Scientist: The target is a bacterial DUF952 domain-containing protein: MFHIAQAARFEAAGRSGIYEPELYPLEGFIHCSFIEQVVPVANRLFKGQRNLVLLEFECAQLEAPVKLENLEGGEGLFPHLYGVLPVSAISTVHEFDCDTHGEFSLPAALSR

The starting minibinder is: MPLSPAENRQLIQAVRILIRRARESDDVPKAFKKLLLLAAYIAEHGNEGDRRTAERIREEAIKVKKSKEGLVRLFEEALPLVQRMLARAQ

Colleague: The structures are computed, so every effect on binding is a prediction rather than a measurement.

Scientist: The first mutant changes the binder by p.Arg20Asn and p.His45Arg. What happens?

Colleague: Arg20, in helix 1, hydrogen-bonds to the backbone of target Leu71, and His45, in helix 2, to target Glu22. Predicted affinity is lower, so the starting sequence remains the working design. Asn20 only grazes Leu71, while Arg45 forms a salt bridge with Glu22. Either change could be responsible.

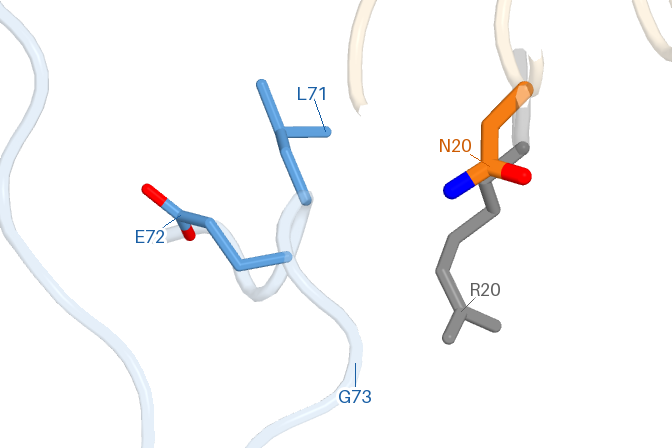
The p.Arg20Asn change, with the old side chain gray, the new one orange, and target Leu71, Glu72 and Gly73 blue. In every panel, a dashed line is a polar contact in that particular model; only those that persist from model to model count as bonds in the text.

Scientist: What about p.Leu37Val, where helix 2 just brushes target Pro25 and Leu26?

Colleague: This mutant has lower predicted affinity. Val37 settles against both residues, but binder Gln10 loses target Leu23 and binder His45 loses its bond to target Glu22. The local gain may come at the expense of fit elsewhere.

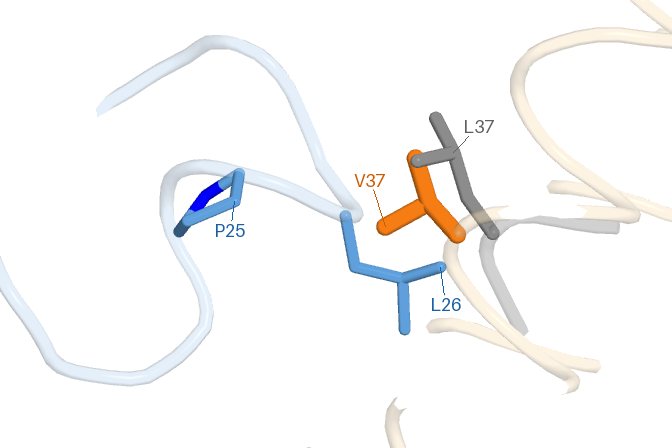
The p.Leu37Val change beside target Pro25 and Leu26.

Scientist: And p.Thr53Val? That helix 3 threonine has no lasting contact with the target.

Colleague: Predicted affinity is much higher, and this becomes the working design. Val53 also stays off the target, but binder Ile17 gains target Phe29, and binder Arg20 rests on target Leu71 and bonds to the backbone of target Asn70. Some contacts near the binder's N-terminus disappear. Replacing a hydroxyl with a methyl may improve internal packing and so reposition helix 1.

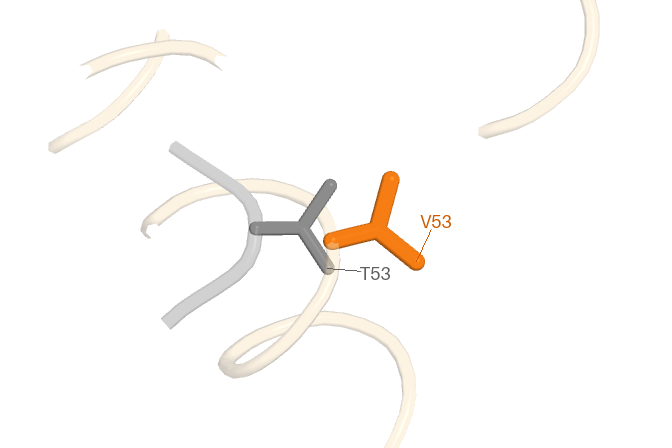
The p.Thr53Val change, with no target residue near enough to draw.

Scientist: What do p.Ala6Gly and p.Leu18Ser do on that background?

Colleague: In helix 1, Ala6 touches target Gln49 and Leu18 touches target Leu26. The pair lowers predicted affinity. Gly6 makes only faint contact, and Ser18 none that persists. Glycine may loosen the helix, and serine gives up a hydrophobic contact, but their effects cannot be separated.

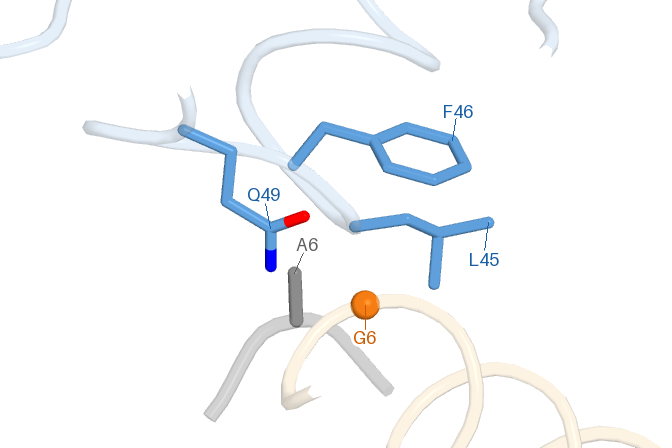
The p.Ala6Gly change near target Leu45, Phe46 and Gln49.

Scientist: Take p.Ser4Tyr with p.Ala14Tyr. Ser4, in the opening loop, hydrogen-bonds to target Gln49, and Ala14, in helix 1, lies against target Glu27.

Colleague: Predicted affinity is much lower. Tyr4 contacts the target's Gln6 and Arg9 instead, while Tyr14 meets target Leu26 and Glu27 and bonds to the Leu26 backbone. The binder shifts on the target, suggesting that one or both rings do not fit the previous arrangement.

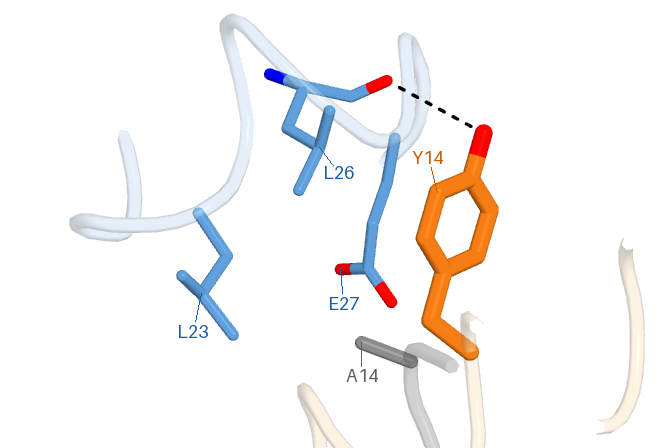
The p.Ala14Tyr change with target Leu23, Leu26 and Glu27.

Scientist: How does p.Arg20Lys fare, given the arginine's contacts with target Asn70 and Leu71?

Colleague: Predicted affinity is about the same, and the working design stays. Lys20 still leans on Leu71 but lacks the bond to the Asn70 backbone, so that bond seems to contribute little.

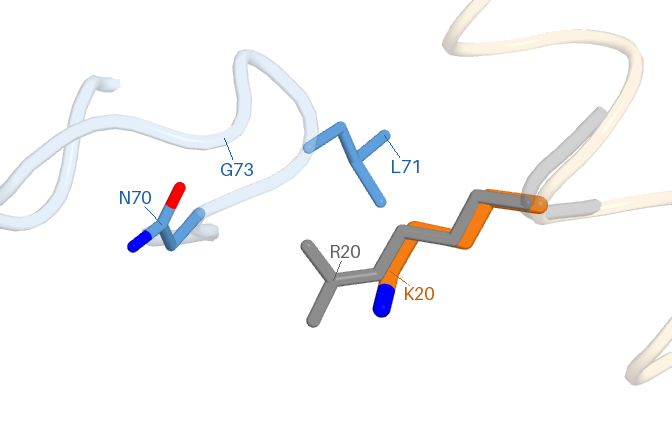
The p.Arg20Lys change near target Asn70, Leu71 and Gly73.

Scientist: And p.Arg20His, starting from those same two contacts?

Colleague: There is little difference in predicted affinity, and Arg20 is retained. His20 hardly reaches target Leu71, which suggests that even close packing here is dispensable.

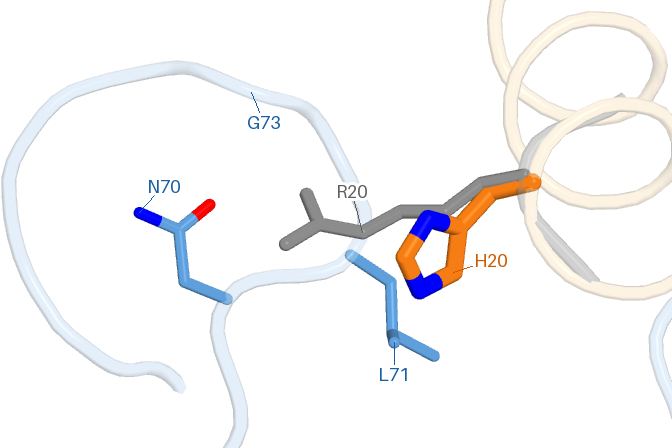
The p.Arg20His change near target Asn70, Leu71 and Gly73.

Scientist: What comes of p.Leu18Ile, at the contact with target Leu26?

Colleague: It gives much lower predicted affinity. Ile18 still touches Leu26, but the binder moves, and its Ala6, Arg9 and Gln10 lose their packing against target Gln49, Leu45 and Phe46, respectively. Isoleucine branches closer to the backbone than leucine, and that shape may disturb how the whole helix sits.

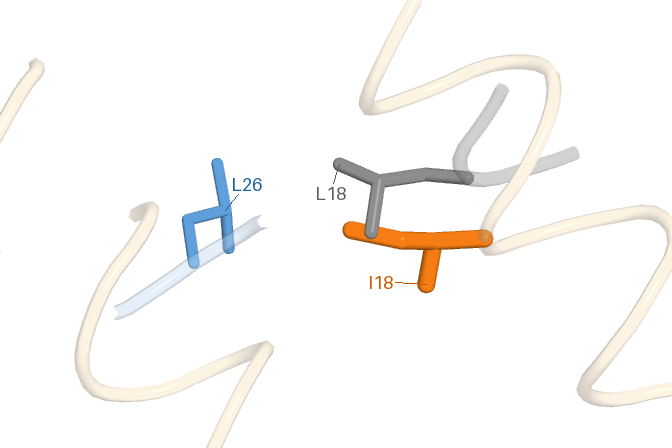
The p.Leu18Ile change beside target Leu26.

Scientist: Suppose we combine p.Ala14Ser and p.Arg21Phe.

Colleague: Ala14 rests on target Glu27. Arg21, further along helix 1, hydrogen-bonds to the target's Glu27 backbone and Tyr82, and lies against its Phe29 and Tyr82. Predicted affinity is essentially unchanged, and neither change is kept. Ser14 adds a hydrogen bond to Glu27, while Phe21 disengages. A gain may offset a loss, or both may matter little.

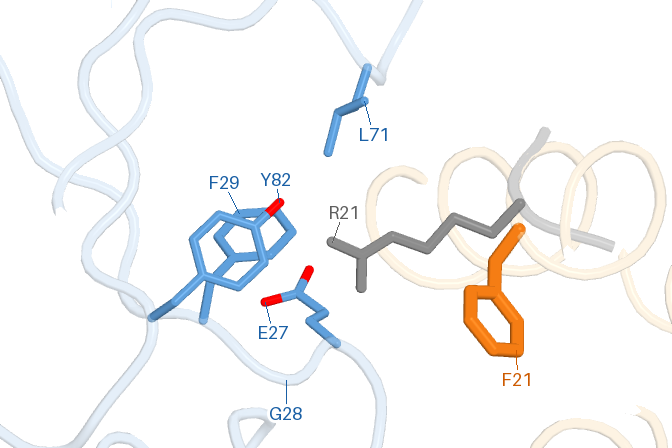
The p.Arg21Phe change with target Glu27, Phe29 and Tyr82.

Scientist: The binder's Arg9, in helix 1, lies against target Leu45. What does p.Arg9Tyr do?

Colleague: Predicted affinity comes out far lower. Tyr9 keeps that contact, but binder Ala6, Gln10 and Gln13 lose theirs with target Gln49, Phe46 and His31, respectively. The ring may fit here less well than arginine, displacing its neighbours.

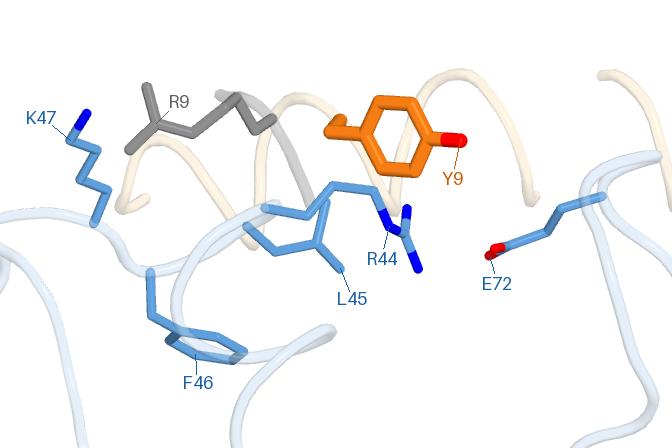
The p.Arg9Tyr change near target Arg44, Leu45 and Phe46.

Scientist: What about p.Arg9Lys at that Leu45 contact, together with p.Leu38Met, where helix 2 meets target Leu26?

Colleague: The pair makes predicted affinity much lower. Lys9 touches Leu45 and bonds to the backbone of target Arg44, while Met38 only skims Leu26. Binder Ala6, Gln10 and Gln13 lose the same contacts as with Tyr9. Positive charge alone may not replace arginine, though the looser packing at position 38 could also explain this.

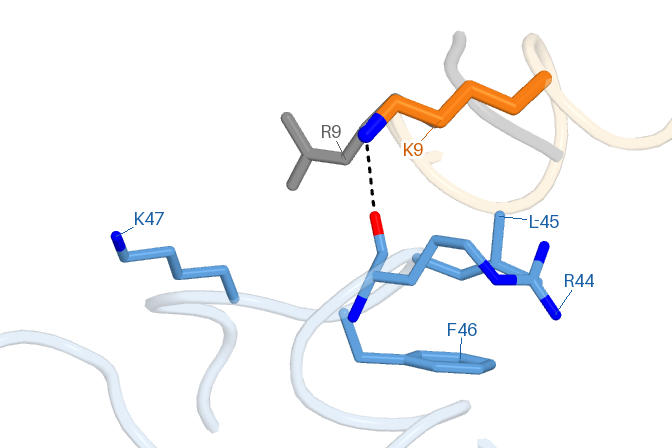
The p.Arg9Lys change near target Arg44, Leu45, Phe46 and Lys47.

Scientist: Consider p.Met1Ser with p.Lys66Asp. Both are loop positions without a stable target contact.

Colleague: Predicted affinity is higher, so both join Val53 in the working design. Neither new residue engages the target, and binder Gln13 loses its hydrogen bond to target His31. The contacts do not explain the gain, and neither change can be credited alone.

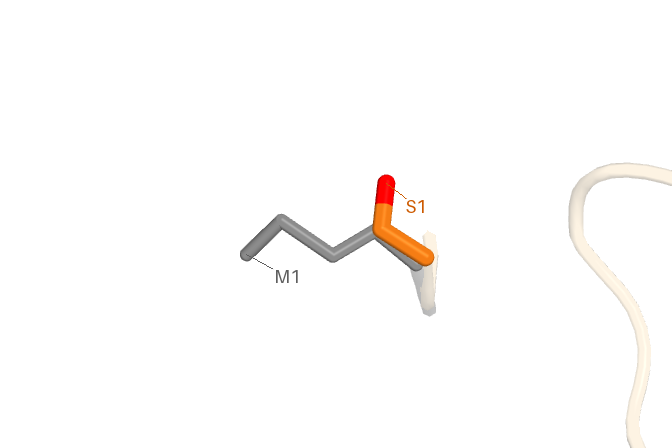
The p.Met1Ser change, with no target residue close enough to show.

Scientist: From there, how does p.Leu38Tyr fare? The leucine sits against target Leu26.

Colleague: Predicted affinity is much lower. Tyr38 scarcely meets Leu26. Binder Arg9 loses both its packing and its backbone hydrogen bond with target Leu45, although binder Gln10 gains bonds to target Leu45 and Gln49. Like methionine, tyrosine seems a poor match for the surface that leucine covers.

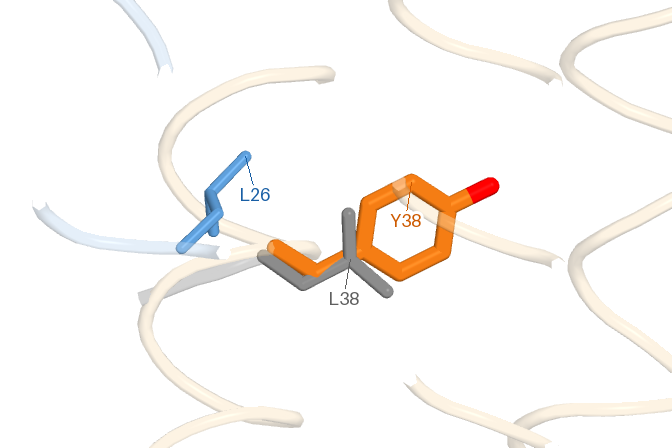
The p.Leu38Tyr change beside target Leu26.

Scientist: And p.Ala14Leu with p.Ile17Val?

Colleague: Ala14 touches target Glu27, and Ile17, one helical turn away, touches target Phe29 and Leu71. This mutant has far lower predicted affinity. Leu14 spreads across target Leu23, Leu26 and Glu27, and Val17 keeps both partners, but binder Arg9 lets go of target Leu45. Crowding at position 14 would fit the tyrosine and serine mutants too, though each includes a second change.

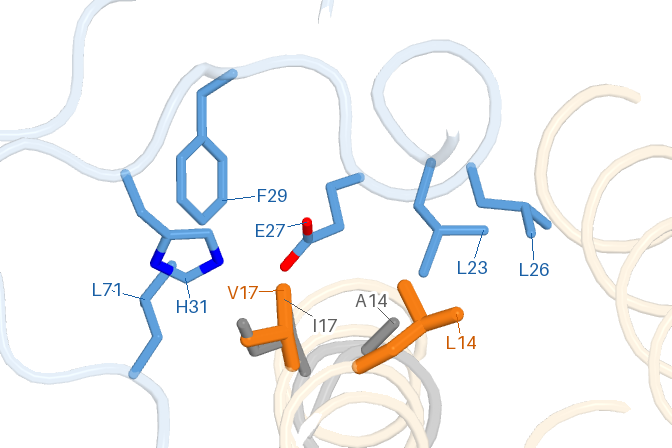
The p.Ile17Val and p.Ala14Leu changes with target Leu23, Leu26, Glu27, Phe29 and Leu71.

Scientist: In helix 2, Leu37 brushes target Pro25 and Leu26, and His45 now only grazes target Glu22. What follows from p.Leu37Trp and p.His45Asn?

Colleague: Much lower predicted affinity. Trp37 covers target Leu23, Pro25 and Leu26, while Asn45 has no regular partner. Binder Ala6, Arg9 and Gln10 lose their packing, so the large ring may lever helix 1 away, although the asparagine could contribute.

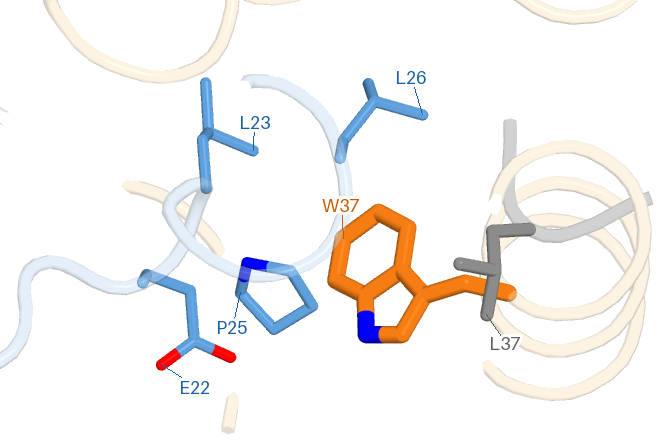
The p.Leu37Trp change near target Glu22, Leu23, Pro25 and Leu26.

Scientist: How about p.Ala6Ser with p.Arg88Ala? Ala6 contacts target Gln49, and Arg88, in helix 4, makes no sustained target contact.

Colleague: Predicted affinity holds roughly level, so neither is carried forward. Ser6 keeps Gln49 and adds a bond to the backbone of target Leu45, while Ala88 stays off the interface. The new bond may only repay the cost of removing water from the hydroxyl.

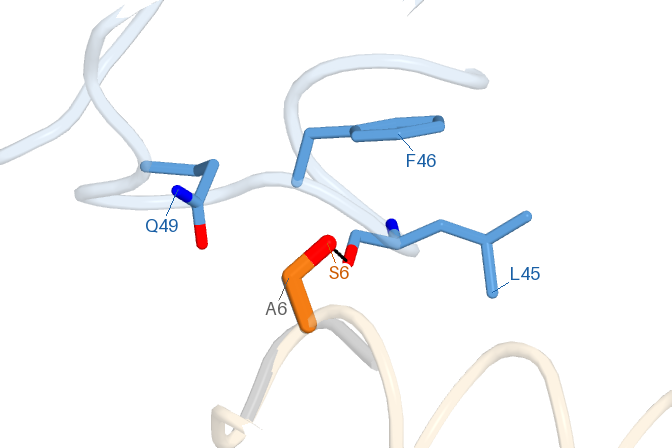
The p.Ala6Ser change near target Leu45, Phe46 and Gln49.

Scientist: What happens with p.Tyr41Val?

Colleague: Tyr41, in helix 2, hydrogen-bonds to target Glu22 and lies across it and target Leu23. With valine, predicted affinity is lower. Val41 touches target Leu26 instead, and binder Glu44 comes close to Glu22. Losing the ring and hydroxyl probably costs something, as may repulsion between the two glutamates.

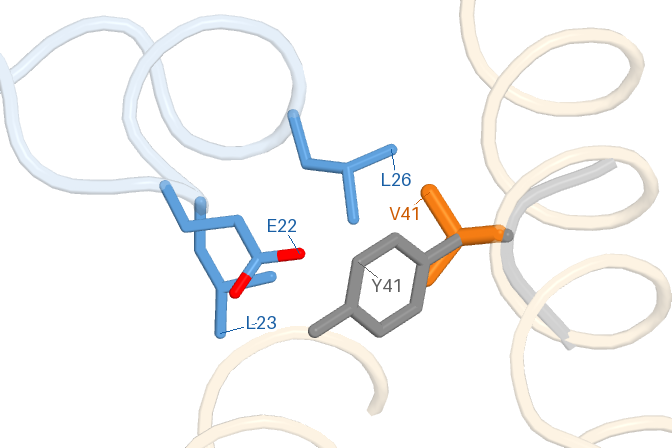
The p.Tyr41Val change with target Glu22, Leu23 and Leu26.

Scientist: And p.Ile17Tyr, where the isoleucine meets target Phe29 and Leu71?

Colleague: That lowers predicted affinity. Tyr17 keeps both and reaches target Glu27, but binder Arg21 loses Glu27 and Phe29, and binder Gln13 loses its bond to target Arg44. The larger side chain probably crowds its neighbours on the helix.

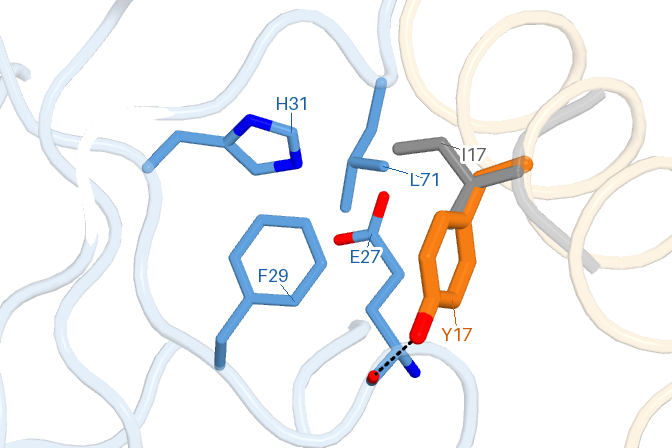
The p.Ile17Tyr change among target Glu27, Phe29, His31 and Leu71.

Scientist: What about p.Arg9Asp with p.Arg20Asn? Binder Arg9 holds target Leu45 through packing and a backbone bond, and binder Arg20 engages target Asn70 and Leu71.

Colleague: Predicted affinity is far lower. Asp9 hardly reaches Leu45, and Asn20 comes away from the target. Since position 20 tolerates lysine and histidine, the short, acidic Asp9 is the likelier cause, though Asn20 is never tested alone.

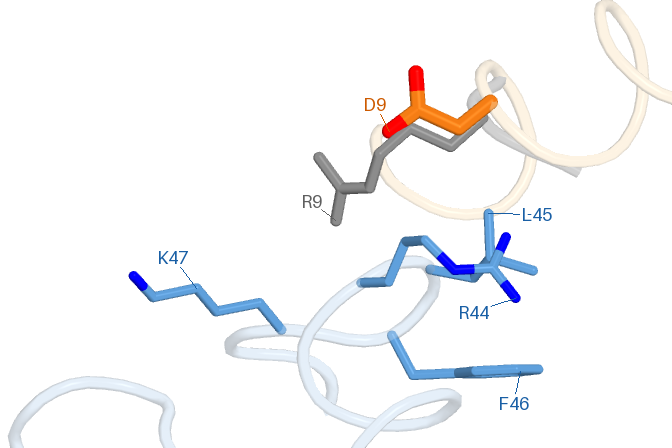
The p.Arg9Asp change near target Arg44, Leu45, Phe46 and Lys47.

Scientist: Which design comes out best overall?

Colleague: The one carrying p.Met1Ser, p.Thr53Val and p.Lys66Asp, with much higher predicted affinity than the start and a confidently modelled interface: SPLSPAENRQLIQAVRILIRRARESDDVPKAFKKLLLLAAYIAEHGNEGDRRVAERIREEAIKVKDSKEGLVRLFEEALPLVQRMLARAQ

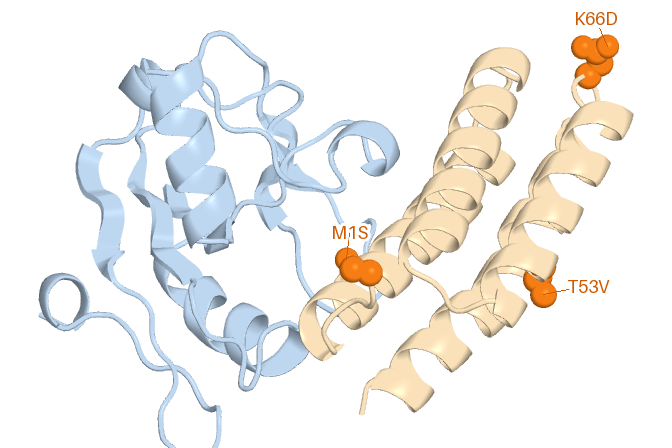
The final complex, with the target pale blue, the binder pale orange, and side chains that differ from the start as orange spheres.

Scientist: So what does this target want from a binder?

Colleague: The predictions favor two helices offering closely fitted hydrophobic side chains flanked by hydrogen bonds. Binder positions 18 and 38 suit leucine against target Leu26, and position 17 suits isoleucine against target Phe29 and Leu71. Binder Arg9 supplies a long side chain and a hydrogen bond for target Leu45, and binder Tyr41 a ring and hydroxyl for target Glu22 and Leu23. Binder Gln10, Gln13 and Lys34 also make contacts, but their alternatives are untested.

Small residues appear preferable at binder positions 6 and 14, judging from paired changes, while position 20 accepts arginine, lysine or histidine. The predictions argue against reshaping the leucines at 18, 37 and 38, replacing Arg9, shrinking Tyr41, or adding bulk at 14 and 17, where extra local contacts come with losses elsewhere. They favor preserving this binding face and exploring positions away from it, where all the retained changes lie.